# Design review: a minibinder for a Myxococcia GST N-terminal domain-containing protein

The target is a GST N-terminal domain-containing protein from Myxococcia.

Target sequence: MALTAAGVAYEDIRLNRDQWLELKPSVPFGALPVLTDGNRRIAQSNAILGYIGRGHGLHPTDSWQAAEHEALMQSVEDLRAKLPDGKGQTPDEKKAAREAFAAGWLNQWAATVSAQIAGLFLAGPALNVADIKLYVIMRSMLTGTFDHIPAAGFDAFPKLVALHAAVDAHPAIHGCFHKA

Starting binder: EPTYKFLYDPVGDAALLSDEEIAAIRAEYPDNFEEALAEEFGFDYDDDDYDDEAFAYLETYLLLNILANR

Backbone model:
Amino acid sequence: MALTAAGVAYEDIRLNRDQWLELKPSVPFGALPVLTDGNRRIAQSNAILGYIGRGHGLHPTDSWQAAEHEALMQSVEDLRAKLPDGKGQTPDEKKAAREAFAAGWLNQWAATVSAQIAGLFLAGPALNVADIKLYVIMRSMLTGTFDHIPAAGFDAFPKLVALHAAVDAHPAIHGCFHKA
Amino acid sequence: EPTYKFLYDPVGDAALLSDEEIAAIRAEYPDNFEEALAEEFGFDYDDDDYDDEAFAYLETYLLLNILANR
């Protein structure tokens, strides 16, 4: 329905467990999600985002800028991998580890990313796939999803907070998360 | 005739949901869809146990939704 309005059409295919186990040997890297374009399949979230972005004017055409956005997108994966998960720790130990992470690595990450924001979005006035990547992780951090990572810590990085708000205001994004 | 087909699965840690179930979650929880989806898929957002597949799904879904509605 909305897909017929001069937009790019897509089909969201969810597999049950038995379907996945049967398909798994034939997909790249044995993992999902996977994007299919004609007879071709591509895995890995950043590769999927980059592929779609390049095909639709949502990724830089300059090779250096493209590399900078790709590095930033990989740093979001690094953030999630480095976030202390509390396994094998008491609640107080998890809290201390998360507070140290927020004051150290996360603070440096936010400063590094903020320095790369050229305008309202990373590349300036136009939204790219790297902005969506940032939006998703920033939404989790700003809504309190991660215990002991205070949203207020990002007050020092107004460009990053403004980028999140700008992506959040996009009609196709806003409609996913907010009642009118 | 879709340009893209986006495949994902709940492997081990997620509930299996139909298109109707996903649509129902969106309608019931429009302000907290990600958290509601985590509960239906078995993701543990209360324990901060992060599922990379859930983040990858959301990132790609939002991009495709932008393209479908431009």
């Amino acid at each position: 329905m909305a897909l017929t309005a001069a937009g790019v059409a897509y089909e969201d295919i969810r597999l049950n467990r038995d379907q996945w186990l049967e398909l798994k040997p034939s997909v790249p890297f044995g993992a999902l999600p996977v994007l299919t374009d004609g007879n071709r399949r591509i895995a890995q979230s950043n590769a999927i985002l980059g592929y779609i972005g390049r095909g639709h004017g949502l990724h830089p055409t300059d090779s250096w800028q493209a590399a900078e956005h790709e590095a930033l997108m990989q740093s979001v994966e690094d953030l999630r991998a480095k976030l202390p998960d509390g396994k094998g720790q008491t609640p107080d130990e998890k809290k201390a580890a998360r507070e140290a992470f927020a004051a150290g690595w996360l603070n440096q990450w936010a400063a590094t990313v903020s320095a790369q924001i050229a305008g309202l979005f990373l590349a300036g006035p136009a939204l790219n796939v790297a902005d969506i990547k940032l939006y998703v992780i920033m939404r989790s951090m700003l809504t309190g999803t991660f215990d002991h990572i205070p949203a207020a810590g990002f007050d020092a990085f107004p460009k990053l907070v403004a980028l999140h708000a700008a992506v959040d205001a996009h009609p196709a994004i806003h409609g996913c998360f907010h009642k009118a | 005739e879709p340009t893209y087909k986006f495949l994902y699965d709940p492997v081990g840690d997620a509930a299996l949901l139909s298109d109707e179930e996903i649509a129902a979650i969106r309608a019931e929880y429009p302000d907290n869809f990600e958290e509601a989806l985590a509960e239906e898929f078995g993701f543990d957002y209360d324990d901060d146990d992060y599922d990379d597949e859930a983040f990858a799904y959301l990132e790609t879904y939002l991009l495709l939704n932008i393209l479908a509605n431009r």

All structures and outcomes here are computed predictions about the binding interface, not measurements.

## Step 1: Y8R

For Y8R, the predicted outcome is a large gain of affinity. On the binder's strand, tyrosine rests against target D12, R14 and P33. Arginine keeps the backbone hydrogen bonds to target I13 and L15 and adds a salt bridge to D12, which probably outweighs the like charge of nearby R14. Binder D13 also gains a salt bridge to target R14. This design becomes the current lead.

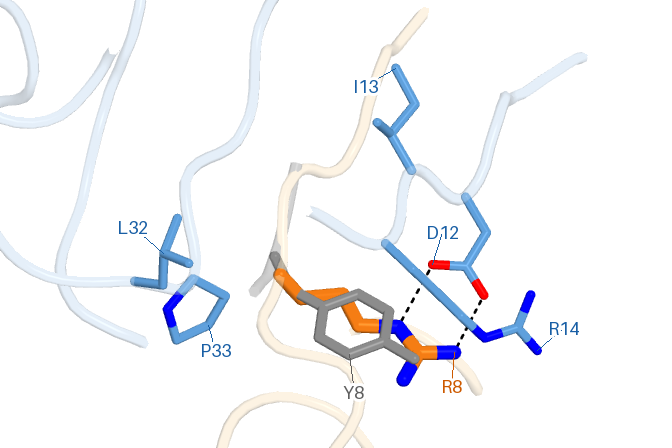
Y8R beside target D12, R14 and P33, with the old side chain gray, the new one orange and target residues blue, as in all close-ups. In every panel, a dashed line is a polar contact in that particular model; only those that persist from model to model count as bonds in the text.

## Step 2: A56S

With A56S, predicted association is on par with the current lead. Alanine, in the binder's last helix, sits against target P33, whereas serine only grazes P33 and S45. The added hydroxyl shows no clear benefit, and alanine stays.

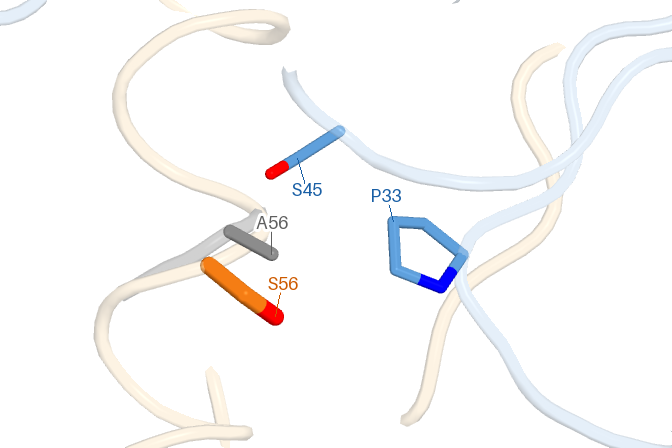
A56S with target P33 and S45.

## Step 3: L67F

With L67F, the binder is predicted to bind much less tightly. Near the end of the last helix, leucine touches target V8, H56 and L58 and makes a backbone hydrogen bond with V8. Phenylalanine reaches target I52 but loses V8 altogether, suggesting that a rigid ring fits poorly. The mutation is dropped.

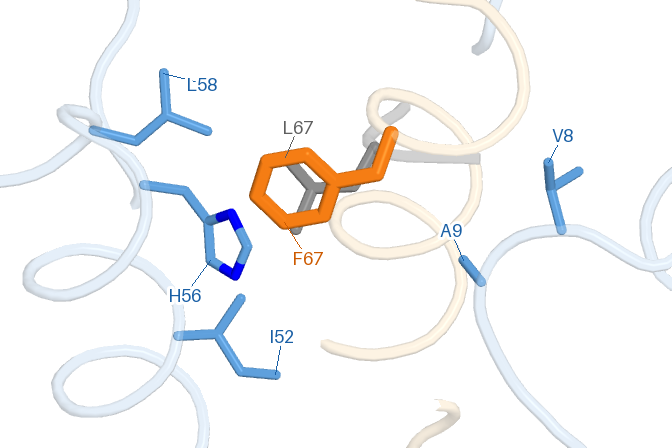
L67F among target V8, I52, H56 and L58.

## Step 4: E59M

When E59M is introduced, the modelled complex is much weaker. This glutamate in the last helix forms a hydrogen bond to target S45 and a salt bridge to K133. Methionine retains contact with target L49, K133 and V136 but loses those polar interactions, which apparently matter more than any repulsion from target E77. Glutamate stays.

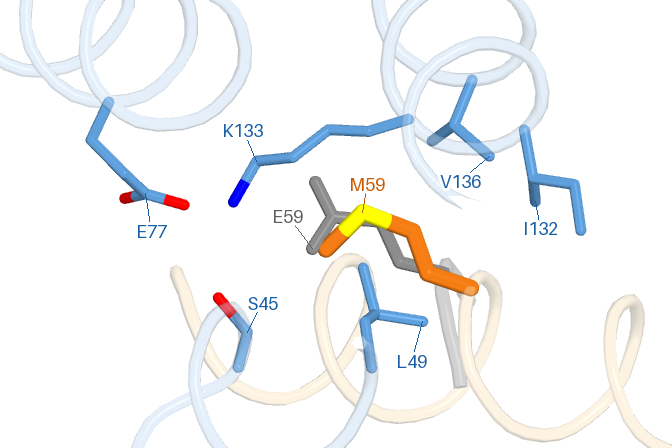
E59M with target S45, L49, E77, K133 and V136.

## Step 5: L7I

L7I is predicted to leave binding essentially unchanged. Both residues hold the strand's backbone bond to target V34 and touch I13. Isoleucine trades side-chain contact with V34 for target L15, L23 and L32, seemingly an even exchange, and is not adopted.

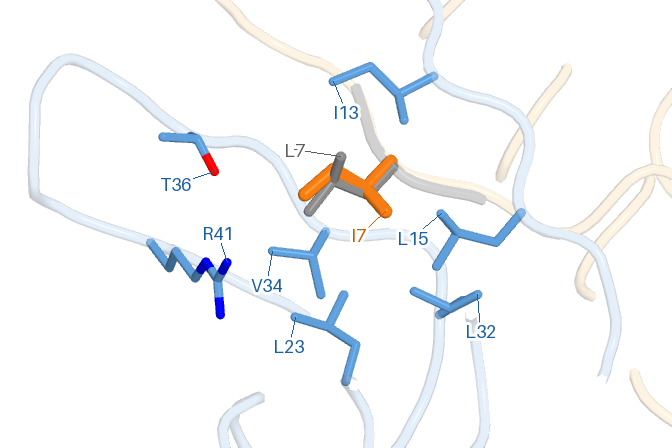
L7I near target I13, L15, L23, L32 and V34.

## Step 6: F6K

For F6K, the prediction is a large loss of affinity. Phenylalanine lies against target P33, V34 and L35 while its backbone pairs with E11 and I13. The lysine variant cannot be placed reliably, so its contacts are unknown. Burying a charge in this nonpolar patch is a plausible cause. The current lead stands.

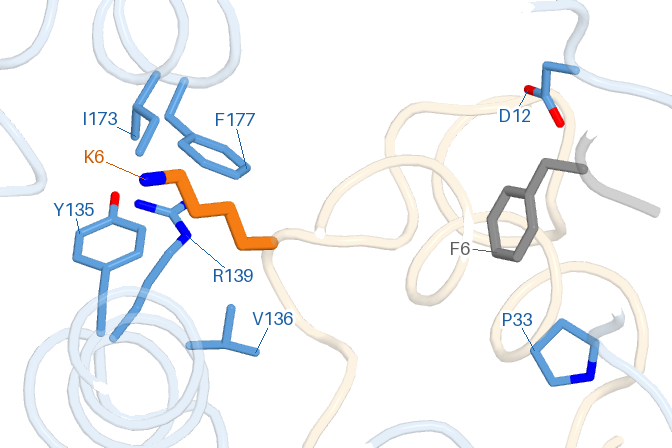
F6K laid onto the earlier design's pose, with target residues including D12, P33, Y135 and F177.

## Step 7: F6L

With F6L, predicted association is favored over the current lead. Leucine preserves the backbone pairing with target E11 and I13, although the ring's contacts fall away in this model. Elsewhere, binder P2, Y4 and D9 gain contact with target E11, H56 and L32, respectively. A smaller, still nonpolar residue may let the strand settle better, but the contacts do not establish that. F6L joins Y8R in the current lead.

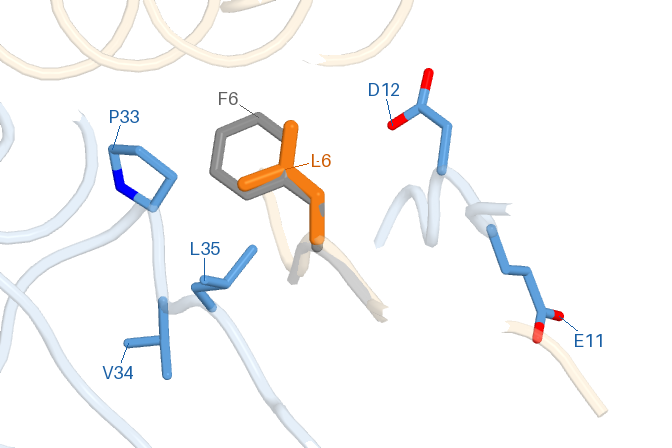
F6L with target E11, P33, V34 and L35.

## Step 8: L63D

With L63D, the binder is expected to bind far less tightly. Leucine projects from the last helix into a hydrophobic pocket of target L49, I52, V129 and I132. No trustworthy binding geometry emerges for aspartate, whose short, charged side chain would probably be costly to bury there. Leucine stays.

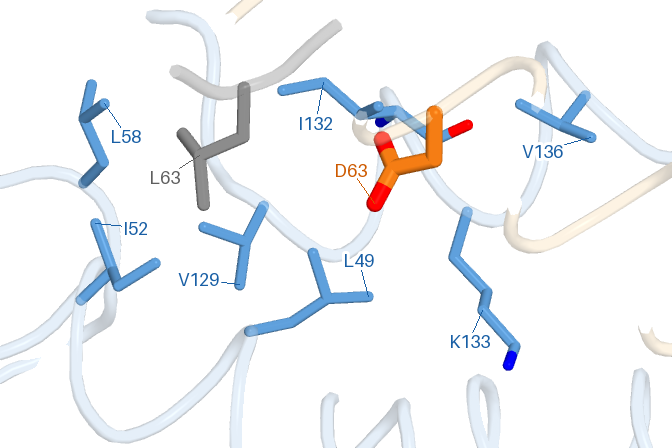
L63D laid onto the earlier design's pose, among target L49, I52, V129 and I132.

## Step 9: A68S

When A68S is introduced, the modelled complex is about as tight as before. Both small residues touch target Y10 from the end of the last helix, and the hydroxyl adds no hydrogen bond to the target. The mutation is not kept.

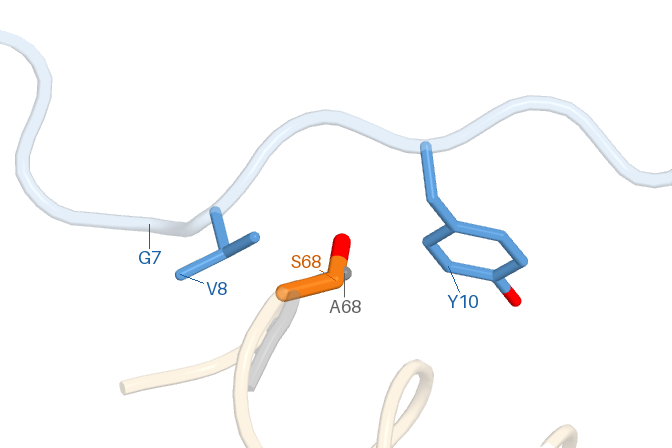
A68S beside target G7, V8 and Y10.

## Step 10: F33V

F33V is predicted to make little difference to binding. In the binder's third helix, either residue touches target T145 and makes a backbone hydrogen bond to D147. The aromatic ring therefore seems dispensable for this contact, but the current lead is unchanged.

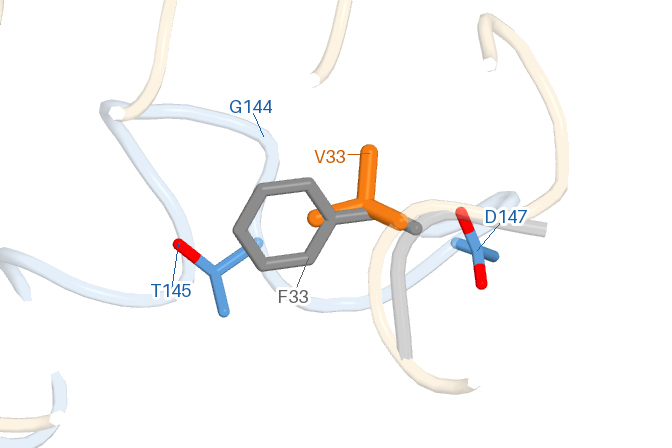
F33V with target G144, T145 and D147.

## Step 11: L67H

For L67H, the predicted outcome is a loss of affinity, milder than with L67F. Histidine still touches target V8 and H56 and adds a hydrogen bond to H56, but loses L58 and the backbone bond to V8. Both ring substitutions break that bond, so leucine's shape may be what seats this end of the helix. Leucine is retained.

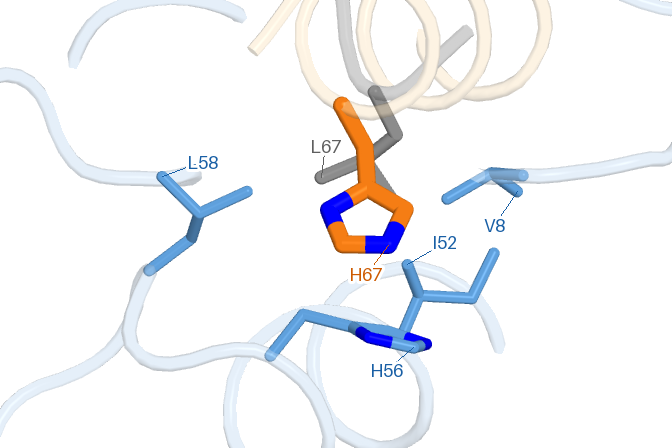
L67H among target V8, I52, H56 and L58.

## Step 12: K5W

For the binder carrying K5W, computed association is level with the current lead. Tryptophan keeps the strand's backbone bond to target T36 and its contact with I13, and spreads onto E11 and T36. The extra surface brings no evident reward, and lysine stays.

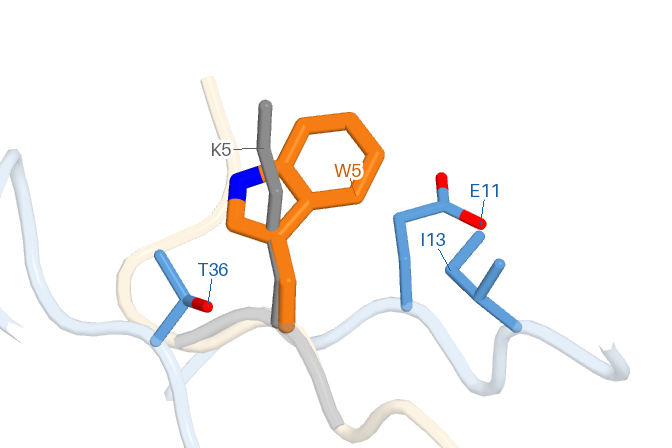
K5W with target E11, I13 and T36.

## Step 13: D19I

With D19I, the binder is predicted to bind about as tightly. Isoleucine, in the second helix, gives up aspartate's salt bridge to target R139 and hydrogen bond to H178. It still touches H178 and keeps the backbone bond to F177. The lost polar contacts appear to be minor or compensated, and the mutation is set aside.

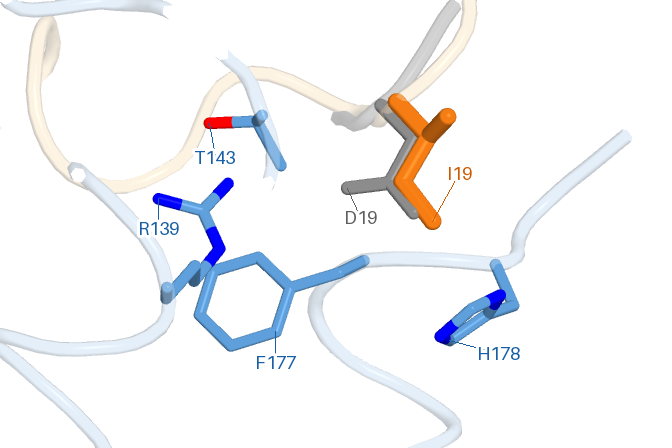
D19I near target R139, F177 and H178.

## Step 14: D51M

When D51M is introduced, the modelled complex is tighter. Early in the last helix, aspartate only brushes target R80, whereas methionine reaches F146. Replacing an underused charge with a flexible nonpolar chain beside an aromatic ring probably explains the gain. Binder Y57 also picks up contact with target P33. D51M is carried into the current lead.

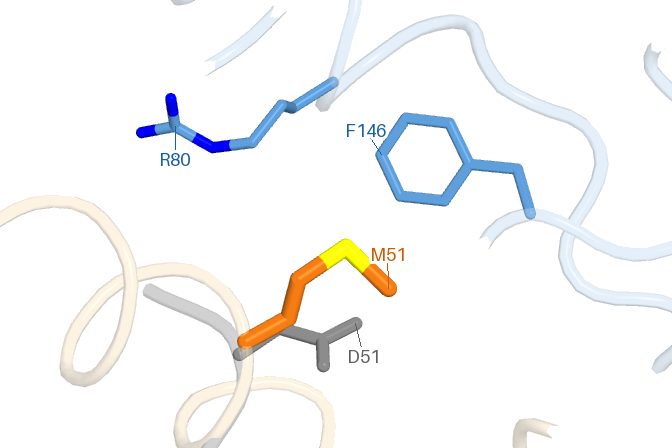
D51M with target R80 and F146.

## Step 15: R26Q

R26Q is predicted to leave binding much the same. From the second helix, arginine hydrogen-bonds to the backbone of target G144, and glutamine does so with both T143 and G144. A neutral polar group seems sufficient, though no better, so arginine stays.

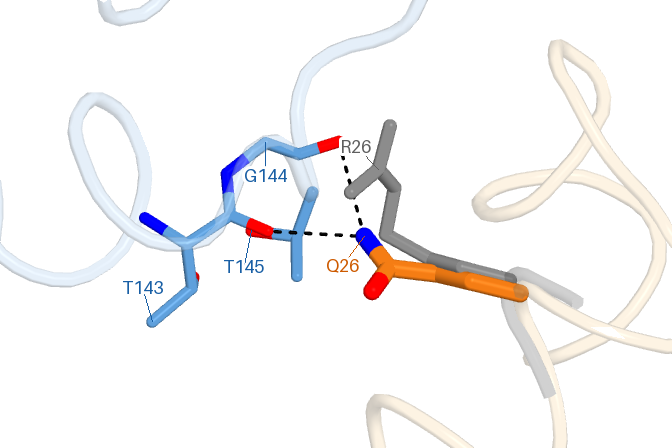
R26Q beside target T143, G144 and T145.

## Step 16: P10E

For P10E, the prediction is no appreciable change in affinity. Proline, in the first helix, leans against target R14. Glutamate only skims R14 and L15, forming no salt bridge despite the opposite charge nearby. It is not adopted.

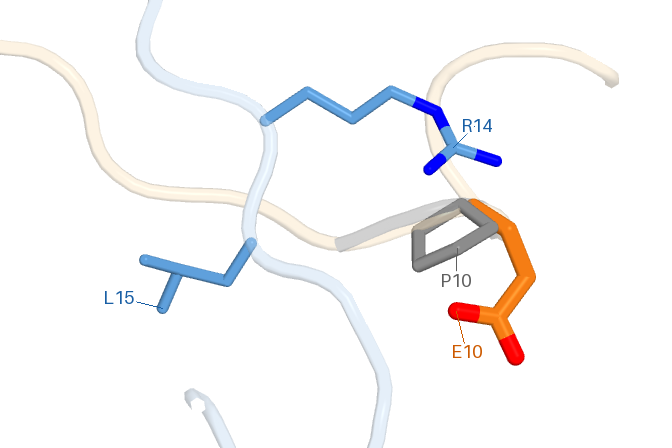
P10E with target R14 and L15.

## Step 17: L64H

With L64H, predicted association is disfavored relative to the current lead. Leucine in the last helix touches target Y10 and I52, while histidine keeps only Y10. Binder P2 also loses contact with target A9, Y10 and E11. The polar ring probably fills this nonpolar space less well, and leucine stays.

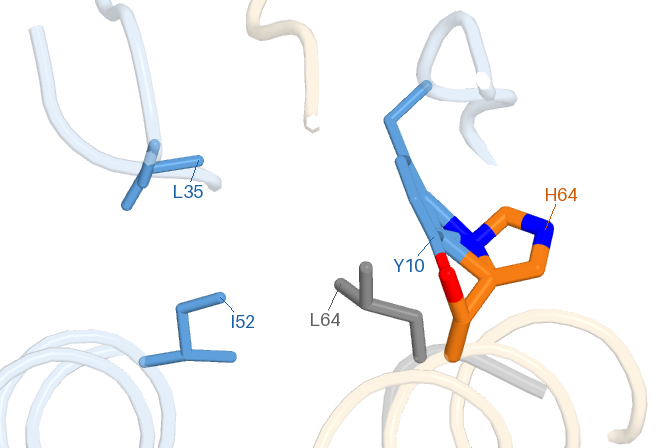
L64H among target Y10, L35 and I52.

## The resulting design

The best design carries F6L, Y8R and D51M. Its interface is modelled with confidence, and its predicted binding is far better than that of the starting binder.

Final binder: EPTYKLLRDPVGDAALLSDEEIAAIRAEYPDNFEEALAEEFGFDYDDDDYMDEAFAYLETYLLLNILANR

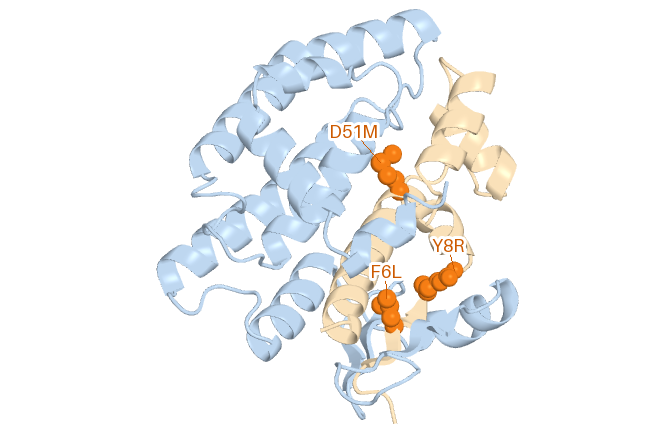
The whole final complex, with the target pale blue, the binder pale orange and side chains that differ from the start as orange spheres.

## What this target wants

The predictions favor a binder anchored by a strand and a helix. The strand, binder positions 4 to 8, pairs through its backbone with target residues from A9 to L15 and with V34 and T36. Position 8 favors arginine, which can reach target D12. Position 6 appears to need a nonpolar side chain, with leucine preferred to phenylalanine and lysine strongly disfavored.

Along the last helix, the models favor leucine at binder 63 for the target's L49, I52, V129 and I132 pocket, at 64 against Y10 and I52, and at 67 against V8, H56 and L58. Binder 59 favors glutamate, with polar partners in target S45 and K133, and 51 favors methionine beside target F146. Binder F55, L58, L62 and I66 also make hydrophobic contacts, but their preferences are untested.

Binder positions 5, 7, 10, 19, 26, 33, 56 and 68 each tolerate the one substitution tried, without predicted gain. The computed results argue against burying charge at 6 or 63, removing the carboxylate at 59, placing histidine at 64, or putting either phenylalanine or histidine at 67.